A leucine exposed on one helix sits in the middle of this site on methyltransferase type 11 from Campylobacterota, with aromatic and charged side chains around it. The starting design, a minibinder of 73 residues, lays its first and third helices against that patch. Every structure and every effect on binding described here comes from computation, and none has been measured.

Target sequence: MPKIKPFENFSQEYELWFLKHTELYEAEVKAIKKLLPPFKNGIEIGVGSGQFAIPLDIKTGVEPSSAMAKIAETKGIKIIKGVAENIPLADEKYDFVLMVTTICFVDDPLMSLKNIYRILEPKGAVIIGFVDKNSQLGKLYEQNSQQSRFYKEAHFYTAEEIINLLEKVGFSHVTCVQTLFGNDVNHMNTAVKKGYGEGAFVAILAHKE

Starting binder: MPTEKEITKYLKKELIKLFELASKSDKSEFDRLLKKADSLYDRAKKYSKKYPSNPRFQHIANAIKTLIAFLRQ

A model of the two together, with the target as the first chain:
């Protein structure tokens, strides 16, 4: 079962964290925008309260939490009740899929990516944004995950693990950017650079042929 | 006239106070906090319309919607 209960408890703390760390939030959005292809019919998997969908002009989201879904709806997002492992949507309906800070909370990342592949049109694209386990901050989050209200239920992945899963599913033409360099959330470097392996936040663009 | 940066700093500071108060309060306080959140939301929306190219005003307004939804449950 996907982890719904932390998201119902997270909404206020999640918003508060990004309010206190506005520069980090903006860096993550900027990193995704660097990779963002043109799209006509986009969807975010694990849309939450719409933190990433809204600035990226994505108007549809999948969200298992009724509390988070209601919040996202007040912000103009159309909500589909579901989880990444079982998306109740037809094949080949979207030309773009976004998944941000959700992959670490799913029960089955391979099945989640298979479902994303399924709902994408031919020539469609996905962006996966996540905290990289190999970064200094990612290692700290993993070490302290049992003490974190945001990450207690999370499983962190490396960028290489996510890339390998994407390719196993059938995605190709993988491009990565990273941001948030350093080990202190109050003094992170917010530049966006190509690749992965150092930045705490990685965005991976991949294509369906 | 205060700058957009000064206005966003003020709105953000007030919103953080409201989030923290909401987390410490029981439901008997929620109507009072909701009135404050509604007032702050109206101000954030006005600035979002006045400065449409500044994404921070919309970010703040959307964060207030999250607080309002919590206070209304």
């Amino acid at each position: 079962m996907p982890k719904i209960k932390p998201f119902e408890n997270f909404s206020q703390e999640y918003e508060l964290w990004f309010l206190k760390h506005t520069e980090l939030y903006e860096a993550e959005v900027k990193a995704i925008k660097k990779l963002l292809p043109p799209f006509k019919n986009g969807i975010e998997i694990g849309v939450g309260s719409g933190q990433f969908a809204i600035p990226l002009d994505i108007k549809t989201g999948v969200e298992p939490s009724s509390a988070m879904a209601k919040i996202a709806e007040t912000k103009g997002i159309k909500i589909i009740k579901g989880v990444a492992e079982n998306i109740p949507l037809a094949d080949e309906k979207y030309d773009f899929v976004l998944m941000v800070t959700t992959i670490c909370f799913v029960d089955d990342p391979l099945m989640s990516l298979k479902n994303i592949y399924r709902i994408l049109e031919p020539k469609g694209a996905v962006i996966i944004g996540f905290v990289d386990k190999n970064s200094q901050l990612g290692k700290l989050y993993e070490q302290n995950s049992q003490q974190s209200r945001f990450y207690k239920e999370a499983h962190f992945y490396t960028a290489e693990e996510i890339i390998n899963l994407l390719e196993k599913v059938g995605f190709s033409h993988v491009t990565c950017v990273q941001t948030l360099f350093g080990n202190d959330v109050n003094h992170m470097n917010t530049a966006v650079k190509k690749g992965y392996g150092e930045g705490a936040f990685v965005a991976i663009l991949a294509h369906k042929e | 006239m205060p700058t957009e940066k000064e206005i966003t700093k003020y709105l953000k500071k007030e919103l953080i106070k409201l989030f923290e108060l909401a987390s410490k309060s029981d439901k008997s306080e929620f109507d009072r906090l909701l009135k404050k959140a509604d007032s702050l939301y109206d101000r954030a929306k006005k600035y979002s319309k006045k400065y449409p190219s500044n994404p921070r005003f919309q970010h703040i307004a959307n964060a207030i919607k999250t607080l309002i939804a919590f206070l209304r449950q």

The leucine is the target's Leu19. Each mutant carries swaps in the binder and is compared with the baseline, the best design up to that point.

## Mutant 1: L15F, E20I, A63N, T66N

The binder's Leu15 and Ala63 both rest on target Leu19, and its Glu20 forms a salt bridge with Lys20. Its Thr66 lies against target Glu15 and Ile71 and hydrogen-bonds to Lys75.

With all four swapped, predicted affinity is far lower, and the binder finds no reliable placement. Asparagine may be too large and polar for the spot where Ala63 meets the leucine, but the salt bridge is removed too, so the blame cannot be assigned.

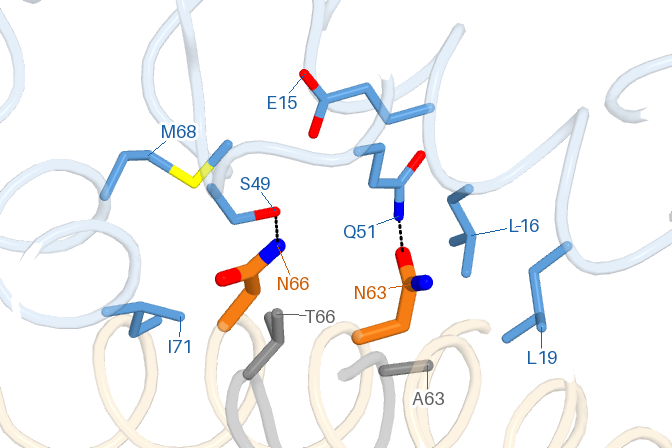
T66N and A63N near target Glu15, Leu19, Gln51 and Ile71, with old side chains in gray, new ones in orange and target residues in blue. Each close-up shows one of several predicted models, with close polar atoms joined by dashes; some don't hold up in repeat predictions, and the text doesn't count them.

## Mutant 2: F19Y, F70Q

The binder's Phe19 lies across target Gln12, Glu15 and Leu19, while its Phe70 reaches Gln12 from helix 3. The first gains a hydroxyl and the second trades its ring for an amide.

This mutant underperforms in silico. Tyr19 keeps the same partners, and Gln70 touches target Gln12 and Ile71 and hydrogen-bonds to Ser11, but the binder's Lys12 stops packing against Leu19. The new bond may not repay the cost of taking polar groups out of water.

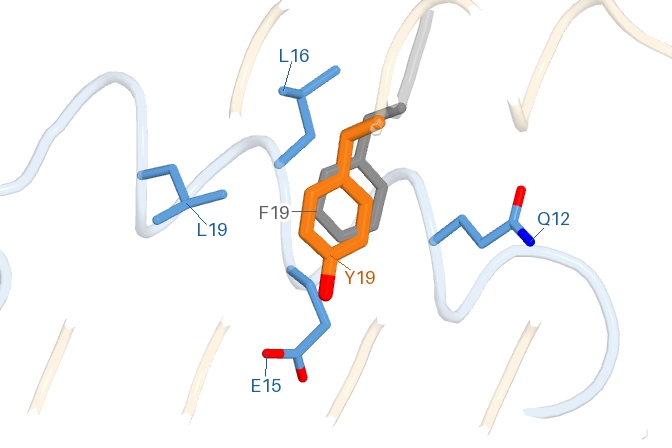
F19Y beside target Gln12, Glu15, Leu16 and Leu19.

## Mutant 3: F19Y, H59W

The same tyrosine swap, over target Gln12, Glu15 and Leu19, now comes with a larger ring in place of the binder's His59, which leans on target Phe18 and Tyr25.

Predicted affinity is essentially unchanged, and the starting design remains the baseline. Tyr19 again keeps its neighbours. Trp59 adds target Leu19 and Thr22 and a hydrogen bond to Gln51, but the binder's Ala63 loses Leu19 and its Arg56 loses Thr22. The indole seems largely to take over surface that was already covered.

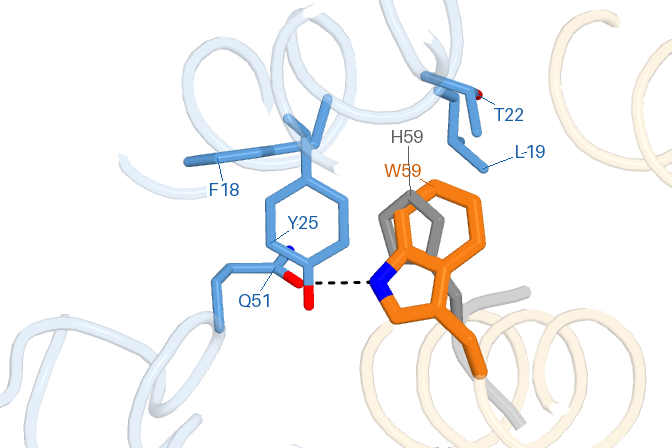
H59W among target Phe18, Leu19, Thr22, Tyr25 and Gln51.

## Mutant 4: K12R, L15Y, I16W, N62D

The binder's Lys12, Leu15 and Ile16 all touch target Leu19. Lys12 also hydrogen-bonds to that leucine's backbone and to Thr22, and Ile16 extends to target Leu16 and Lys20. On helix 3, Asn62 meets target Lys75.

The mutant is expected to be a much weaker binder, and no trustworthy complex emerges. Two bulky aromatics may overcrowd the surroundings of the leucine, although neither is tested alone.

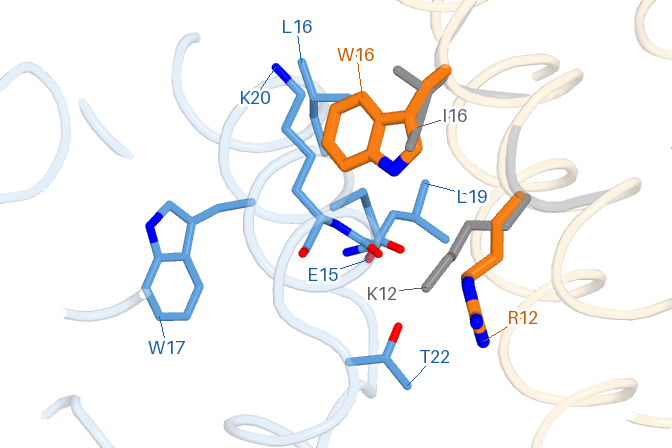
I16W and K12R superimposed on the baseline's pose, near target Leu16, Trp17, Leu19, Lys20 and Thr22.

## Mutant 5: I16Y, F19N, N62M, T66K

On helix 1, Ile16 and Phe19 together cover the face of the target helix from Gln12 to Lys20. On helix 3, Asn62 and Thr66 both engage target Lys75, with Thr66 also against Glu15 and Ile71.

This combination is far inferior by the score, and its binding mode is unresolved. Plausibly, Asn19 gives up too much nonpolar surface, while Lys66 brings a positive charge close to the target's Lys75.

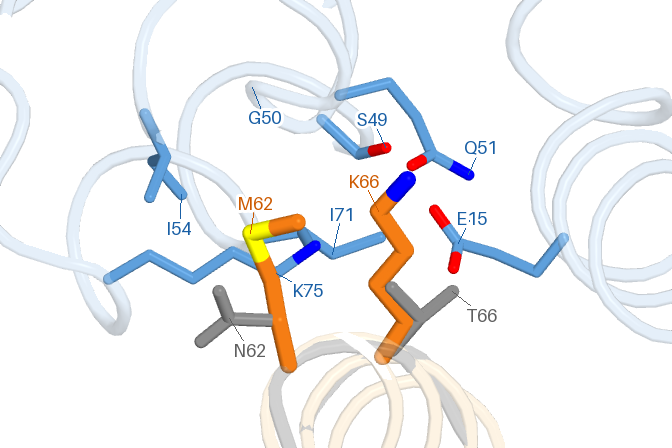
T66K and N62M superimposed on the baseline's pose, near target Glu15, Gln51, Ile54, Ile71 and Lys75.

## Mutant 6: T8S, K12R

The binder's Thr8 has no lasting contact with the target. Its Lys12 packs against target Leu19 and hydrogen-bonds to that residue's backbone and to Thr22.

The mutant is predicted to bind more tightly, and both swaps enter the baseline. Ser8 still has no regular partner, and Arg12 keeps its hold on Leu19 but lacks the bond to Thr22. A guanidinium is a good donor to a backbone carbonyl, yet the contacts do not explain the gain or show which swap supplies it.

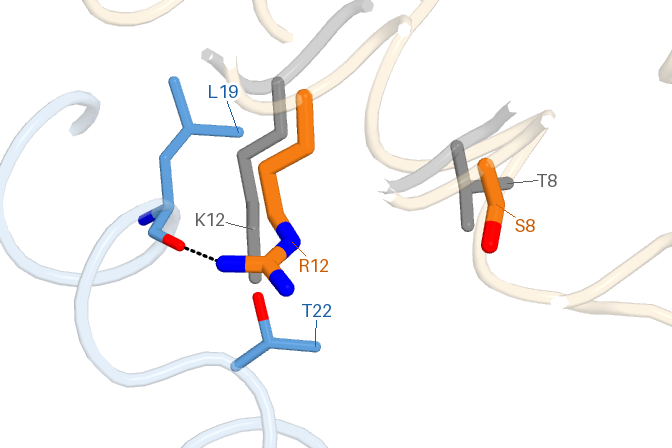
K12R and T8S, shown with target Leu19 and Thr22.

## Mutant 7: N62Y

In the new baseline, the binder's Asn62 sits against target Ile54 and Lys75, and its backbone hydrogen-bonds to that lysine.

Tyrosine here outperforms asparagine in silico and is carried forward. The partners and the backbone bond stay the same. Since the swap stands alone, the credit is its own, probably because a ring covers the isoleucine and the lysine's aliphatic stem better than a small amide does.

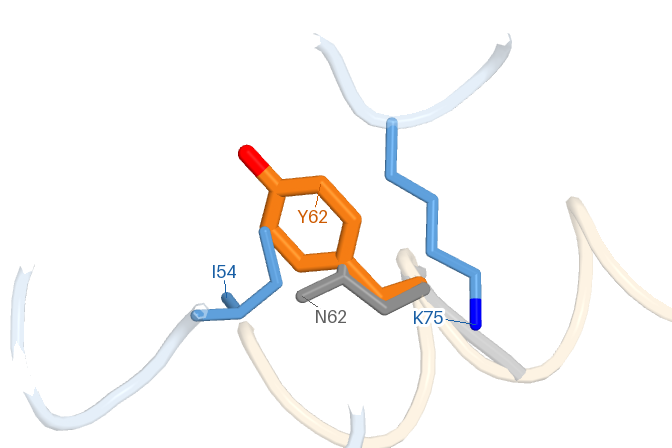
N62Y next to target Ile54 and Lys75.

## Mutant 8: I16D, E20F, A22T, H59M

The binder's Ile16 nestles among target Leu16, Leu19 and Lys20, and its Glu20 pairs with that lysine. Its Ala22 has no consistent target contact, while His59 now touches target Phe18, Leu19 and Tyr25.

Predicted affinity is much lower, and there is no dependable pose to inspect. I would suspect the aspartate first, since burying a carboxylate between leucines is costly, but the other swaps could contribute.

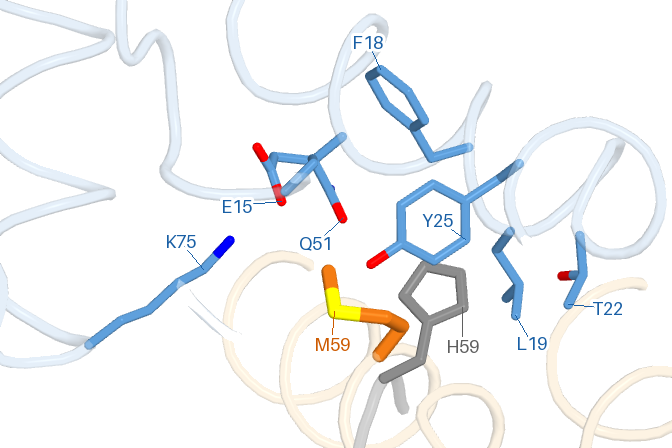
H59M with target Phe18, Leu19, Thr22, Tyr25 and Gln51 around it.

## Mutant 9: R12E, I16V, F19Y, R56K

The binder's Arg12, Ile16 and Phe19 all converge on target Leu19, with the arginine bonded to its backbone and the other two also touching Leu16. Its Arg56 lies along target Thr22 and forms a salt bridge with Glu26.

This mutant underperforms by a wide margin in silico and cannot be placed with confidence. Glutamate cannot donate the arginine's hydrogen bond, and valine offers less surface than isoleucine, so the grip around the leucine may loosen in several places at once.

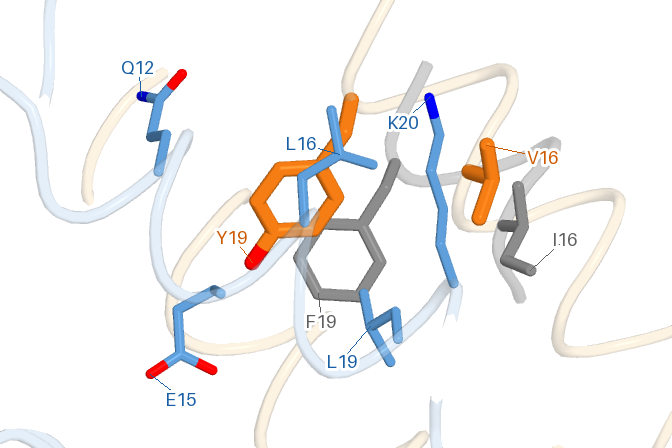
F19Y and I16V facing target Gln12, Glu15, Leu16, Leu19 and Lys20.

## Mutant 10: A63S, F70K

The methyl of the binder's Ala63 tucks against target Glu15 and Leu19, and its Phe70 touches Gln12.

The pair is inferior by the score and is not kept. Ser63 retains only Leu19, while the new Lys70 still reaches Gln12. Elsewhere on helix 3, His59 exchanges its contact with target Leu19 for a hydrogen bond to Gln51, Tyr62 loses its backbone bond to target Lys75, and Lys65 no longer packs against that lysine. A hydroxyl in a snug spot may nudge the whole helix, though the two swaps are not separated here.

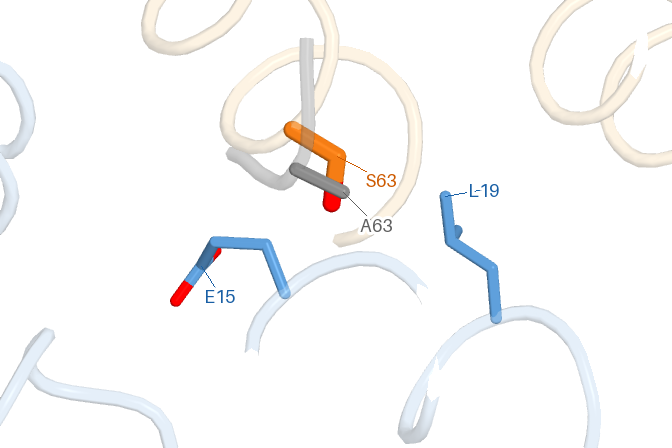
A63S opposite target Glu15 and Leu19.

## Mutant 11: R12K, I16T, F19A, E20Q

These swaps run along helix 1, where Arg12 holds target Leu19, Ile16 and Phe19 cover both that residue and Leu16, and Glu20 pairs with Lys20.

The result is predicted to bind far more weakly, with no convincing docked arrangement. Lysine at position 12 already gives a workable pose in the starting design, so the likelier causes are the loss of nonpolar bulk at 16 and 19 and of the charge at 20.

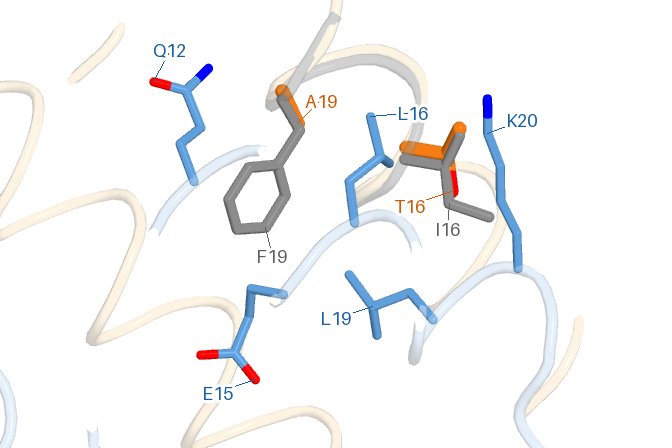
F19A and I16T superimposed on the baseline's pose, with target Gln12, Glu15, Leu16, Leu19 and Lys20.

## Mutant 12: H59R, F70Y

The binder's His59 sits among target Phe18, Leu19 and Tyr25, and its Phe70 rests on Gln12.

By the score, this mutant is greatly inferior. Arg59 keeps Tyr25 and hydrogen-bonds to target Thr22 but leaves Phe18 and Leu19, while Tyr70 stays on Gln12. The binder's Arg56 also loses its packing against Thr22 and Glu26, and Tyr62 its backbone bond to Lys75. Given that tryptophan is tolerated in mutant 3, position 59 seems to prefer a ring to a long charged chain, though F70Y may share the blame.

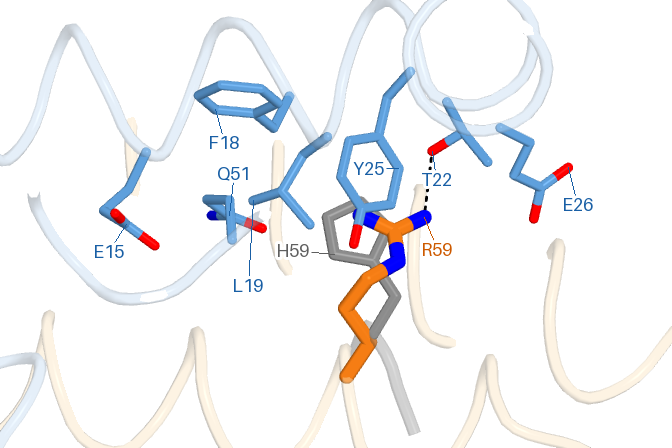
H59R amid target Phe18, Leu19, Thr22, Tyr25 and Glu26.

## Mutant 13: F19I

The ring of the binder's Phe19 spans target Gln12, Glu15, Leu16 and Leu19. Isoleucine is also hydrophobic, with a branched shape.

This single swap makes predicted affinity far lower. Ile19 reaches only Leu16. On helix 3, Thr66 gains a backbone hydrogen bond to target Gln12 and Phe70 picks up Glu8, but His59 leaves Leu19, and target Lys75 loses its bond to Tyr62 and its packing with Lys65. Hydrophobicity alone appears insufficient: the ring's reach and flat face probably help seat both helices.

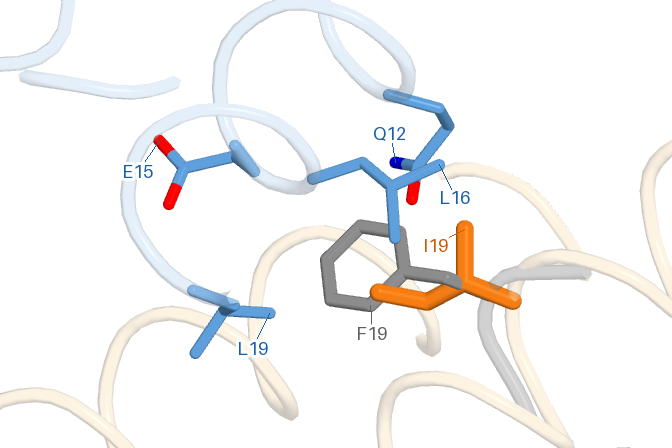
F19I alongside target Gln12, Glu15, Leu16 and Leu19.

## Mutant 14: K13N, K65L, F70K, R72K

Neither Lys13 nor Arg72 of the binder keeps up any contact with the target. Its Lys65 hydrogen-bonds to the backbone of target Thr74 and lies against Lys75, and its Phe70 touches Gln12.

The mutant is expected to be a stronger binder, and all four swaps join the baseline. Leu65 gives up the hydrogen bond but stays on Lys75, and the binder's Lys70 keeps Gln12 and bonds to target Asn9. Positions 13 and 72 remain unengaged. Arg12 also gains a hydrogen bond to target Thr22, and the backbone of Thr66 one to Gln12.

Removing a positive charge beside Lys75 may help, but no swap is isolated. F70K also appears in the unsuccessful mutant 10, so the swaps that accompany it evidently matter.

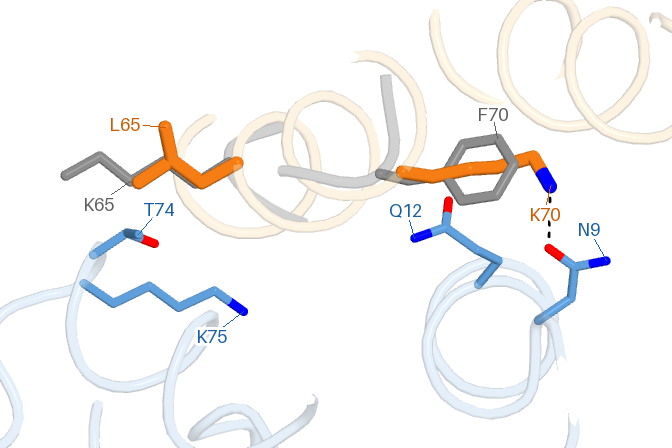
K65L and F70K with target Asn9, Gln12, Thr74 and Lys75.

## Mutant 15: K9D, A69V

The binder's Lys9 has no settled partner on the target, and its Ala69 touches target Ile71.

This mutant is superior by the score, and both swaps are kept. Asp9 remains unengaged, whereas Val69 spreads across target Lys70, Ile71 and Thr74, and Leu65 now reaches Thr74 too. In exchange, Arg12 loses its bond to target Thr22, Tyr62 its backbone bond to Lys75, and the binder's Gln58 its contact with Ile54. Fuller packing by valine is the natural reading, although the charge reversal at position 9 could also contribute.

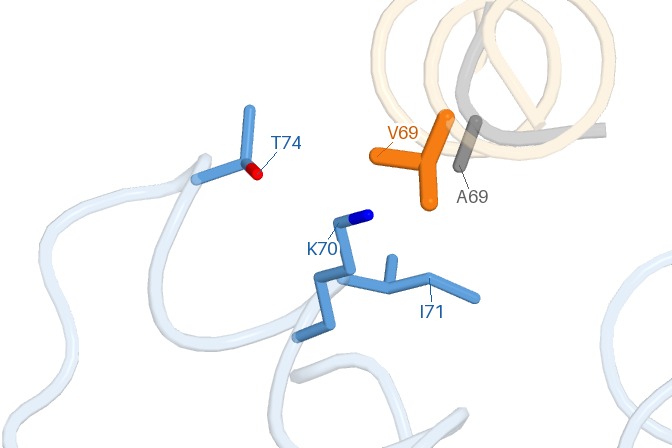
A69V against target Lys70, Ile71 and Thr74.

## The resulting design

Mutant 15 is the best design overall, carrying T8S, K9D, K12R, K13N, N62Y, K65L, A69V, F70K and R72K. Its predicted affinity is far higher than that of the start, and its interface is modelled with confidence.

Final binder: MPTEKEISDYLRNELIKLFELASKSDKSEFDRLLKKADSLYDRAKKYSKKYPSNPRFQHIAYAILTLIVKLKQ

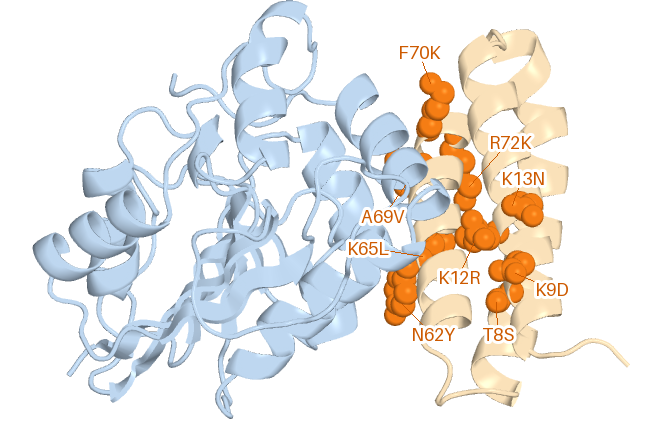
The whole final complex, with the target in pale blue, the binder in pale orange and side chains that differ from the start as orange spheres.

## What this target wants

The predictions favor a binder that encloses target Leu19 between two helices. Helix 1 supplies a hydrogen-bond donor at 12 for the leucine's backbone, aliphatic side chains at 15 and 16, phenylalanine at 19, and an acid at 20 facing target Lys20. Helix 3 supplies arginine at 56 for target Glu26, a ring at 59 against Phe18 and Tyr25, a small alanine at 63, and threonine at 66, which hydrogen-bonds to target Glu15 and Lys75. Of these, only Phe19 is tested by a lone swap, and the rest are inferred from contacts and combined swaps.

Toward target Ile54, Ile71, Thr74 and Lys75, the predictions favor more nonpolar cover from the binder: tyrosine at 62 most clearly, and probably leucine at 65 and valine at 69. Binder position 70 shows no clear preference.

They argue against replacing the ring at binder position 19 with a smaller side chain and, less directly, against polar or oversized residues at 15, 16 and 63, an acid at 12, or a long cation at 59 or 66. An extra hydrogen bond is a poor guide to predicted affinity here, particularly when it comes at the expense of packing around the target's Leu19.